The target is a DUF1579 domain-containing protein from Sandaracinus amylolyticus, possibly a single domain of it.

Target sequence: MLVLAVAIPHRAQTQDTPPPQRTEAELRTLLDGAWFLSTPERTGQQRIDAAIERAVGEMNFFLQGVTRDQLREKTPLNRRIDLDFLADGRISCVFDSRFTYTTRPGVAQPFTLPDGAAVDVTQHFRDGRLEQYFGHSLGRRWNHYAVSPDGRTMTVTATQQGPMMPVPVHFTLEYQKRS

The site combines a largely hydrophobic helical face (F62, L63, V66, T67, Q70), a patch on the strands (including L113, A117, F134 and H136) and loop residues such as L138 and M164. The binder is a nanobody of 126 residues, with numbering sequential along each chain.

Starting binder: QVQLVESGGGLVQAGGSLRLSCAASGNLSDLRLVGWYRQTPGSQRELVATIVIKRGSDAGNTNYVDSVKGRFTISGDNAKNTVYLQMSSLKPEDTAVYYCNLANFGKVFGGAYEYWGQGTQVTVSS

Backbone model:
Amino acid sequence: MLVLAVAIPHRAQTQDTPPPQRTEAELRTLLDGAWFLSTPERTGQQRIDAAIERAVGEMNFFLQGVTRDQLREKTPLNRRIDLDFLADGRISCVFDSRFTYTTRPGVAQPFTLPDGAAVDVTQHFRDGRLEQYFGHSLGRRWNHYAVSPDGRTMTVTATQQGPMMPVPVHFTLEYQKRS
Amino acid sequence: QVQLVESGGGLVQAGGSLRLSCAASGNLSDLRLVGWYRQTPGSQRELVATIVIKRGSDAGNTNYVDSVKGRFTISGDNAKNTVYLQMSSLKPEDTAVYYCNLANFGKVFGGAYEYWGQGTQVTVSS
Repeated sequence: MLVLAVAIPHRAQTQDTPPPQRTEAELRTLLDGAWFLSTPERTGQQRIDAAIERAVGEMNFFLQGVTRDQLREKTPLNRRIDLDFLADGRISCVFDSRFTYTTRPGVAQPFTLPDGAAVDVTQHFRDGRLEQYFGHSLGRRWNHYAVSPDGRTMTVTATQQGPMMPVPVHFTLEYQKRS
Repeated sequence: QVQLVESGGGLVQAGGSLRLSCAASGNLSDLRLVGWYRQTPGSQRELVATIVIKRGSDAGNTNYVDSVKGRFTISGDNAKNTVYLQMSSLKPEDTAVYYCNLANFGKVFGGAYEYWGQGTQVTVSS
């Protein structure tokens, strides 16, 4: 029996309840712009390398060397990410001022990756994040883009897996918006 | 789609030699890891030797299990898409079904598809 129901107040009252997840409208505003790697480059590369070693170490020993080399080549440390949320609703992502993925939200669309592979790319908002998926029969990559409460830090969580990999490559990098 | 066809197995006396062949066809990538495995009844497949195959590249890096070092040689003929296992100084312990395995590395995310041959019997008698 609930005699008194306490209405959850607007977002200004954060002490009693956790804030709600960011809405799509909030994400479109906060994520828009040019984001620059703020994780020190040596540290970022070390995180990627360690994630690769964890994934490779669970594979057949004789596959480890070749697979490590391929993953290192195919898992770059991106120094710049430009996110644009266009007036017609499309989501545009540019890595390192070079490779552009512009999609309608939630629609898988074909693209060519930097190494020439054809993939299907899907970009949409879910669970308070921008989610980005690259799909191919030989492997998959998910990137999740989350923004800090003050809007100044973007955390990118990357997961990458192939059919012979029992453990995925998984790492997190931080980016800052510079004005 | 890749197919592997093994050949060259048979019966040989101890101390003898055999050459196994693994001919690969289909959509082969620029980078492949090809290996020979062997299996006796009731046991798991054991890796014997591997070779890295790169299109238009240097002689591939090879690896061997300790029990065959100095006796077996893995090699490739890129023009024929064929990998060989030259087996010398054969022992009764080398008796097994020998399988070719190919990991066909694509261009994305470090991924590869694995393919197996049908197997070829090698029997080494005393």

At the start, the binder's CDR1 and nearby residues cover the helical face, while its CDR3 reaches from that face to the strands and loops. Every structure and outcome here is a computed prediction, with nothing measured in a lab. Each variant is compared with the baseline, the best design so far, and replacements are always in the binder.

Q: What is the binding consequence of K107G with A112P, both in CDR3?

A: Enhanced binding is predicted, and this becomes the baseline. Position 107 makes only glancing contact before and after. A112 hardly reached the target, whereas P112 packs against target M59 and L63 and forms a backbone hydrogen bond with M164. Binder V108 gains a backbone bond to target L138, and F105 and G111 gain bonds to target Q70. A flexible glycine and a rigid proline may together seat the loop better.

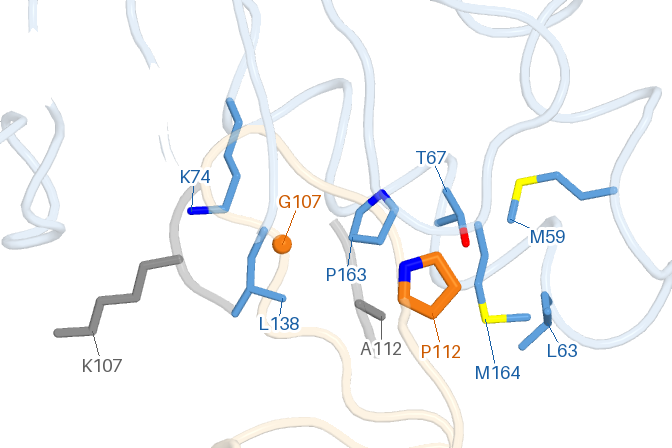
K107G and A112P near target M59, L63, K74 and M164, with old side chains gray, new ones orange and target residues blue. Here and below, any dashes link polar atoms that lie close in one sampled model; the text follows the consensus of the predictions, so the two can differ.

Q: Is the F105M, V108I variant better, worse or the same as the baseline?

A: Worse, by prediction. M105 keeps the phenylalanine's contacts with target V66, T67 and Q70. I108 keeps the valine's and adds target G139, while binder F109 loses target V119. Such small shifts leave the drop unexplained, though a flexible methionine may cover the helix less well than a ring.

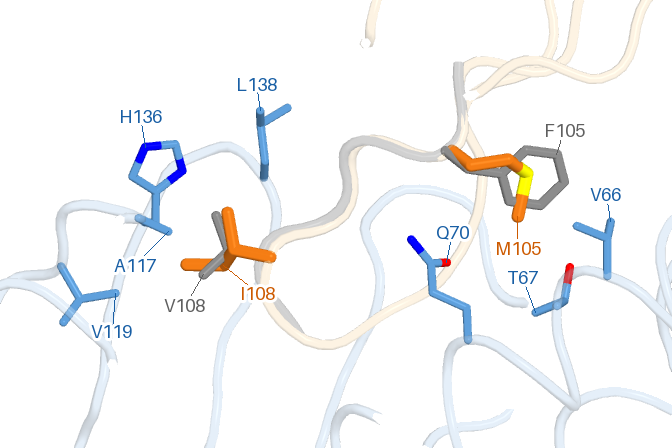
F105M and V108I with target V66, T67, Q70, A117 and H136.

Q: After V108Q and E114F, how well does this binder bind?

A: Probably far less well, as the model cannot place it with confidence. V108 lay against target A117, H136 and L138, and E114 against M164. A longer, polar glutamine may suit the valine's niche poorly, but the bulky phenylalanine could also be responsible.

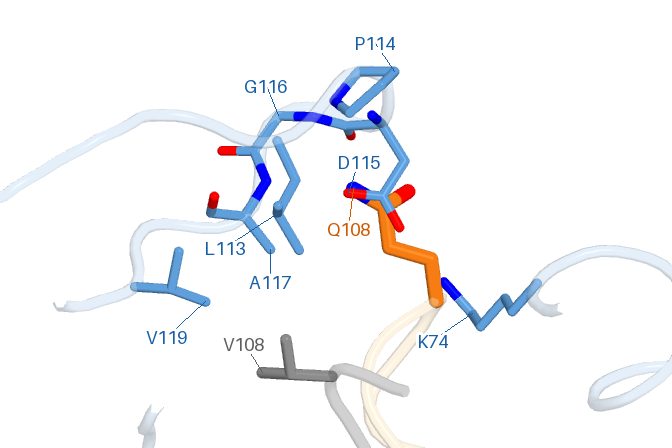
V108Q laid onto the earlier pose, near target L113, D115, A117 and V119.

Q: If you order the P112S, E114P variant, should you expect better or worse binding?

A: Much worse; predicted binding drops. S112 only grazes the target, giving up the proline's packing on M59 and L63 and its bond to M164. P114 still touches target M164, but binder V108 loses its hold on target L138. Moving the proline plausibly unsettles the whole loop.

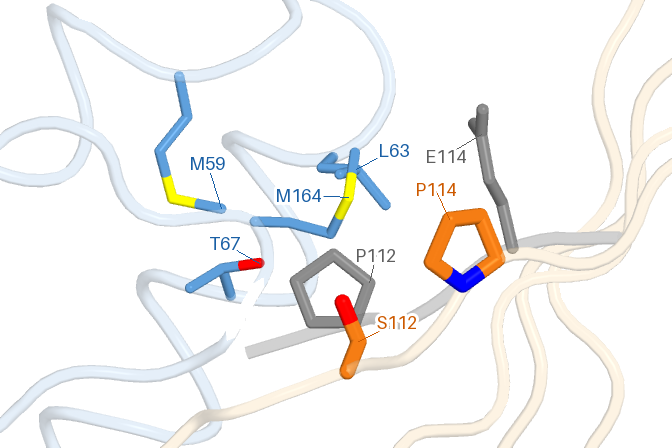
P112S and E114P with target M59, L63 and M164.

Q: Up, down or flat: binding after L31Y and G110R?

A: Sharply down in the prediction, with no reliable pose. L31, in CDR1, packed on target V66. G110, in CDR3, lay close to target Q70, L71, K74 and M165, where a long, positive arginine may find little room. The tyrosine's share is unknown.

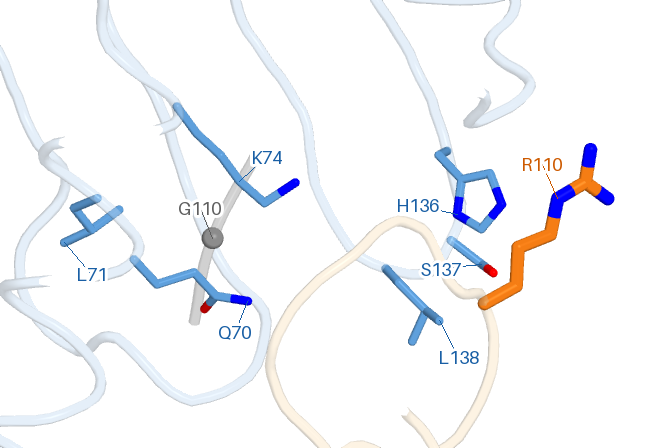
G110R laid onto the earlier pose, near target Q70, L71 and K74.

Q: What do G107V and G110L mean for binding?

A: Greatly reduced binding is predicted, and the pose becomes uncertain. Both glycines only brushed the target, near Q70, K74 and P163. Light contact need not mean spare room: glycine permits close approaches and backbone turns that branched side chains hinder.

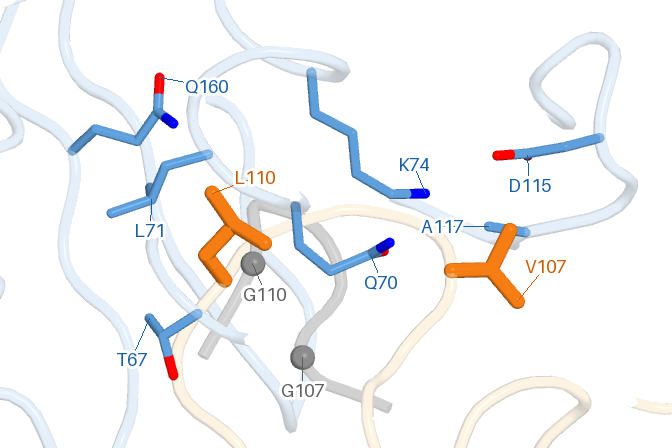
G107V and G110L with target Q70, L71, K74 and D115.

Q: Is L31H better, worse or the same as the baseline?

A: Better in the model, so it is carried forward. Histidine packs on target V66 just as leucine did. Elsewhere, binder V52 takes over from L47 on target F62, A103 meets target M164, and the bond to target Q70 passes from F105 to G106. The gain belongs to this replacement, but the contacts offer no clear reason for it.

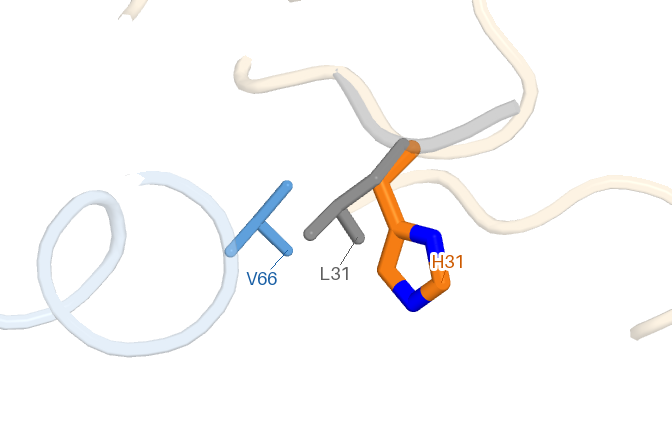
L31H beside target V66, with the old binder laid onto the new pose.

Q: After L33V and F109W, how well does this binder bind?

A: Probably much less well. In CDR1, the shorter V33 keeps target L63 and trades F62 for V66. F109 sat among target L113, F134, G139, R140, R141 and Q160. Tryptophan keeps most of these and adds K74 and V119, but loses G139 and the backbone hydrogen bond to Q160. This variant cannot separate the two replacements.

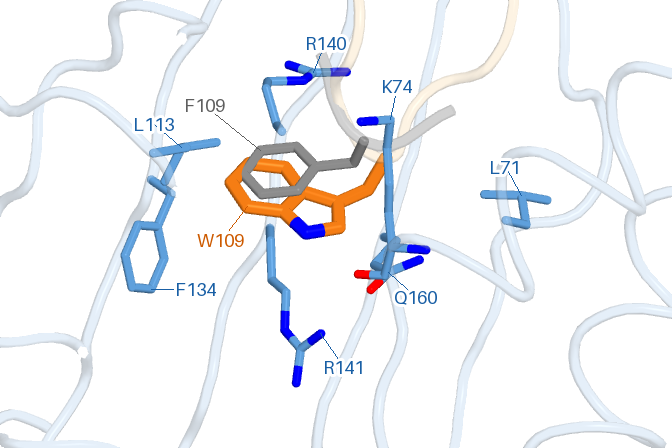
F109W among target K74, L113, F134, R141 and Q160.

Q: Would you expect better or worse binding if you ordered F109W alone?

A: Much worse; predicted binding drops and no dependable pose remains. Tryptophan is thus damaging by itself. The pocket by target L113 and F134 seems to fit a single ring better than a fused pair.

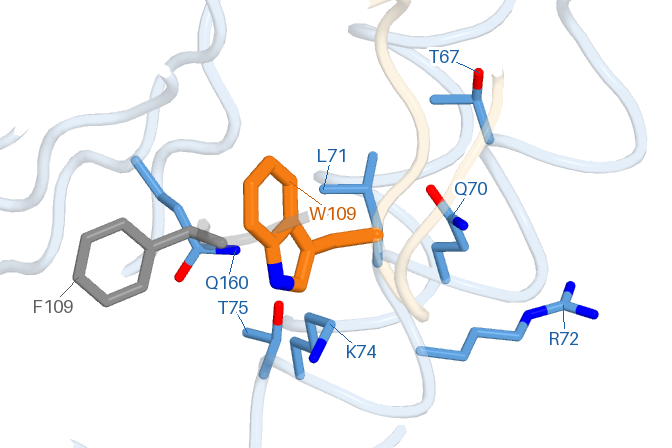
F109W laid onto the earlier pose, near target Q70, L71, K74 and Q160.

Q: Up, down or flat: binding after G107K and F109W?

A: Far down, as modelled. Unlike glycine, the restored lysine hydrogen-bonds with target K74 and D115 and packs against D115, G116 and A117. W109 occupies the pocket and bonds to the backbone of target R140, but again lacks the bond to Q160. These added contacts do not rescue the tryptophan.

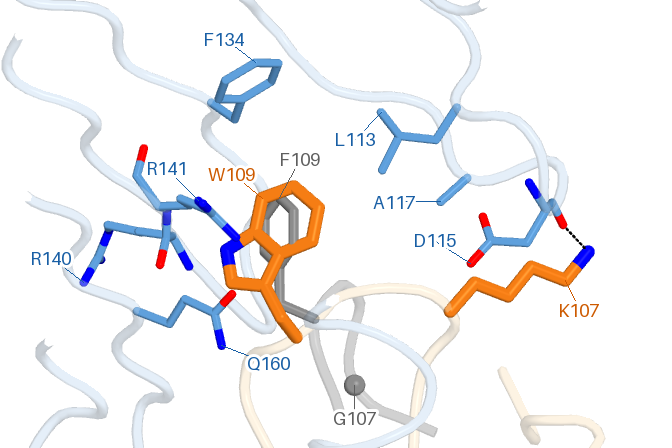
G107K and F109W with target D115, A117, F134, R140 and Q160.

Q: What is the binding consequence of A103L with G110A?

A: Strongly reduced binding is predicted, without a trustworthy pose. A103 touched target M164, where leucine may be too large. Alanine adds only a methyl group at 110, yet it fares like arginine and leucine there. That suggests a need for glycine, although each came with a second replacement.

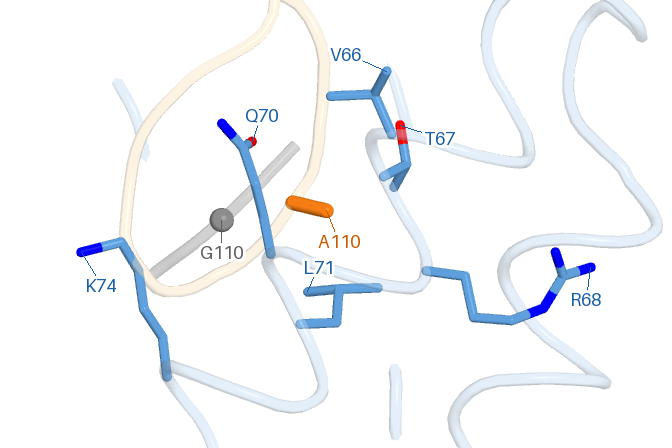
G110A laid onto the earlier pose, near target T67, Q70, L71 and K74.

Q: Is the L33V, G107K variant better, worse or the same as the baseline?

A: Far worse, by prediction. V33 again shifts from target F62 to V66, and K107 again bonds with target K74 and D115. Binder H31 moves from target V66 to Q70, and A103 leaves target M164. The lysine's new bonds may come at the cost of a loop shape that glycine allows, but the valine remains a suspect too.

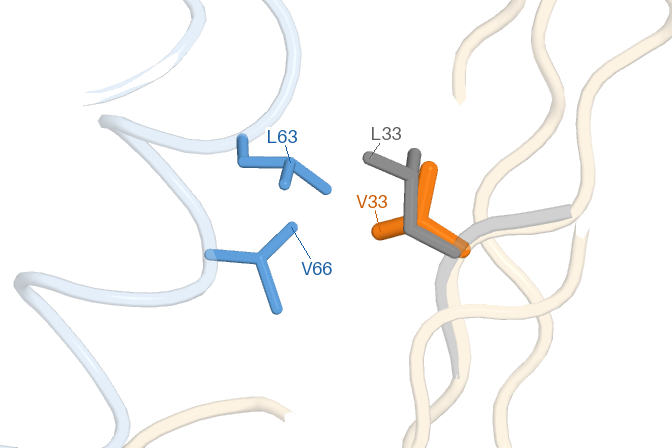
L33V with target L63 and V66, the old binder laid onto the new pose.

Q: After L33V and G106S, how well does this binder bind?

A: Probably better than before, and this is the new baseline. V33 packs on target L63 and V66, while binder L47 and T50 settle onto target F62, with L47 also reaching F61. S106 merely skims target L138 and loses the glycine's bond to Q70. The gain may come from repacking on the helix, though neither replacement is isolated. Since valine is acceptable here, K107 looks the likelier cause of the previous drop.

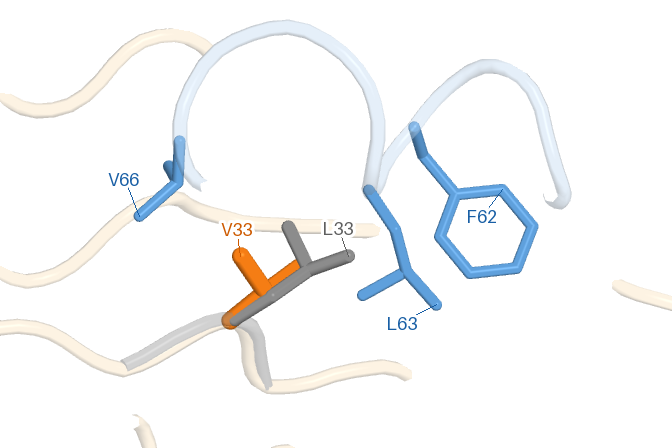
L33V with target F62, L63 and V66, the old binder laid onto the new pose.

Q: If you order the F105H, F109V variant, should you expect better or worse binding?

A: Much worse; predicted binding falls and the model finds no convincing pose. Histidine brings polarity to the contact with target V66, T67 and Q70, and valine probably underfills the pocket by target F134. Either could disrupt the interface.

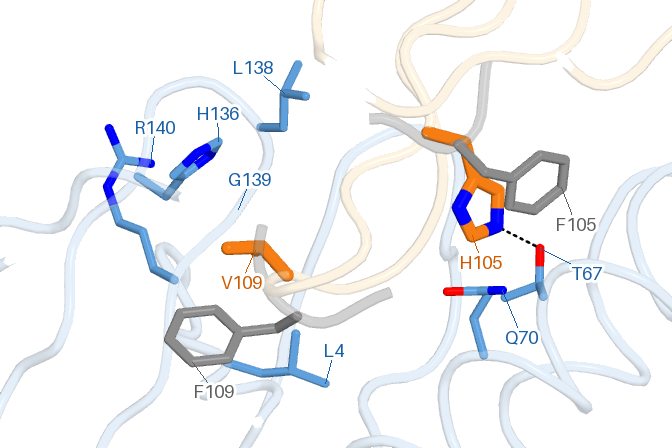
F105H and F109V with target T67, Q70, H136 and L138.

Q: Up, down or flat: binding after F105N and E114Q?

A: Steeply down in the model. The small, polar N105 retains target Q70 but loses V66 and T67. Q114 moves from target M164 to L63, and binder V33 loses that leucine. Lost hydrophobic cover on the helix is a plausible cause, although the glutamine may contribute.

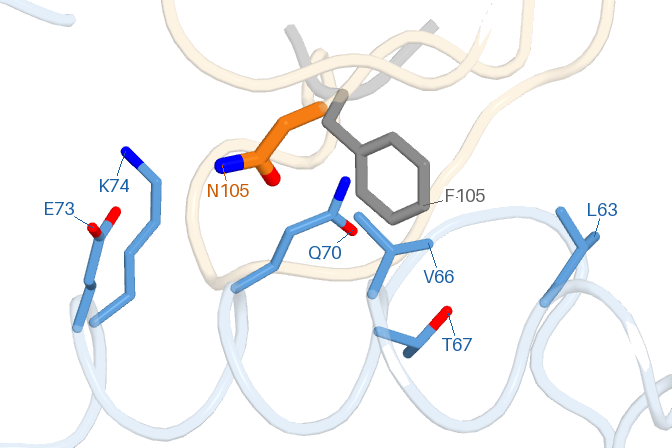
F105N with target L63, V66, T67 and Q70.

Q: What do H31N and E114I mean for binding?

A: Reduced binding is predicted. N31, like the baseline's histidine, scarcely reaches target V66. I114 keeps target M164 and adds L63, while binder P112 loses its packing on M164. The contacts give no clear explanation, and the extra hydrophobic contact brings no net benefit.

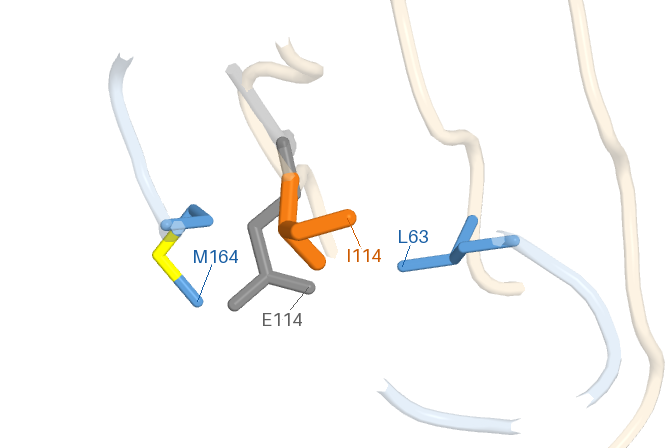
E114I with target L63 and M164.

Q: Is the H31M, Y113M variant better, worse or the same as the baseline?

A: Better, by prediction, and both replacements are kept. M31 packs on target V66, which histidine only brushed. In CDR3, M113 keeps the tyrosine's contacts with target L138 and P163 and adds M164, which binder P112 stops packing against. Binder F105 gains target L63 and a backbone bond to Q70. Flexible, nonpolar methionines may mould well to these hydrophobic spots, though their contributions cannot be separated.

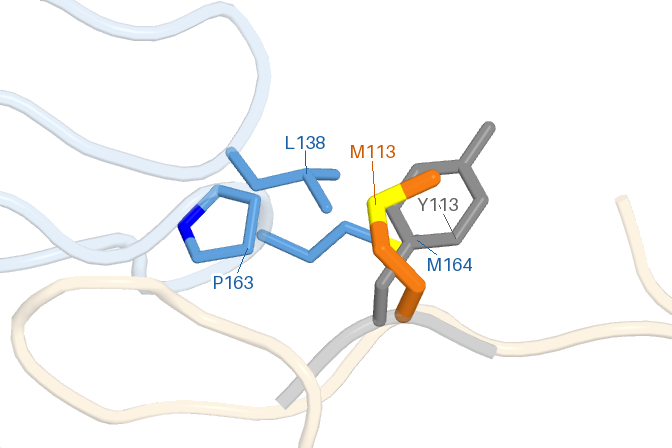
Y113M with target L138, P163 and M164.

Q: After G111A and M113I, how well does this binder bind?

A: Probably less well than before. A111 loses the glycine's backbone bond to target Q70, and the shorter, branched I113 no longer reaches target M164. Binder F105 also gives up target L63 and its own bond to Q70. Either replacement may push the loop slightly out of position.

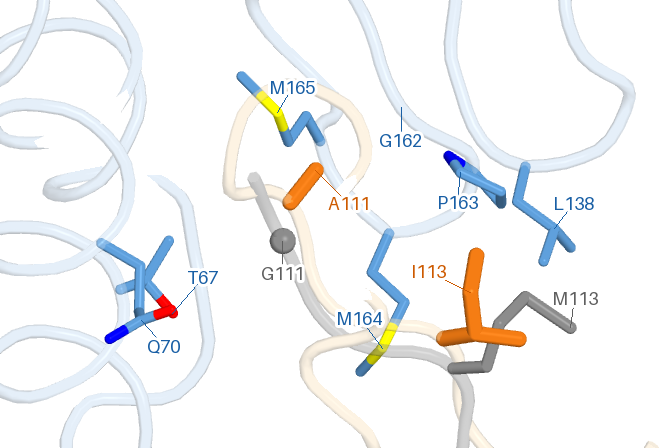
G111A and M113I with target Q70, L138, P163 and M164.

The best design overall carries L31M, L33V, G106S, K107G, A112P and Y113M. It is predicted to bind far better than the start, with a confidently modelled interface.

Final binder: QVQLVESGGGLVQAGGSLRLSCAASGNLSDMRVVGWYRQTPGSQRELVATIVIKRGSDAGNTNYVDSVKGRFTISGDNAKNTVYLQMSSLKPEDTAVYYCNLANFSGVFGGPMEYWGQGTQVTVSS

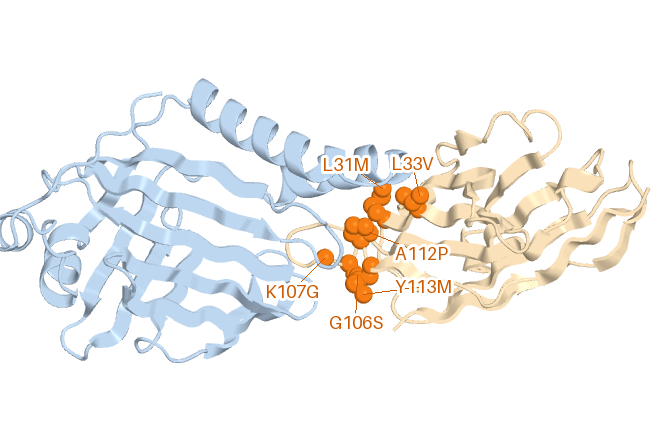
The whole final complex, with the target pale blue, the binder pale orange and side chains that differ from the start as orange spheres.

For this target, the predictions favor hydrophobic cover on the helix. Binder M31, V33 and V52 lie against target V66, L47 and T50 against F62, and the ring of F105 spans target L63 to Q70. On the strands, they favor a compact valine at binder 108 and a phenylalanine at 109, in the pocket by target L113 and F134. Binder P112 meets target M59, while a flexible M113 and E114 meet target M164.

The predictions also favor glycines at binder 107, 110 and 111, which probably let CDR3 lie close and bond through its backbone to target Q70, L138 and Q160. The clearest thing to avoid is tryptophan at 109. With less certainty, because the replacements came in pairs, avoid side chains at those glycines, polar residues at 105 and 108, a small residue at 109, and replacing P112 or E114.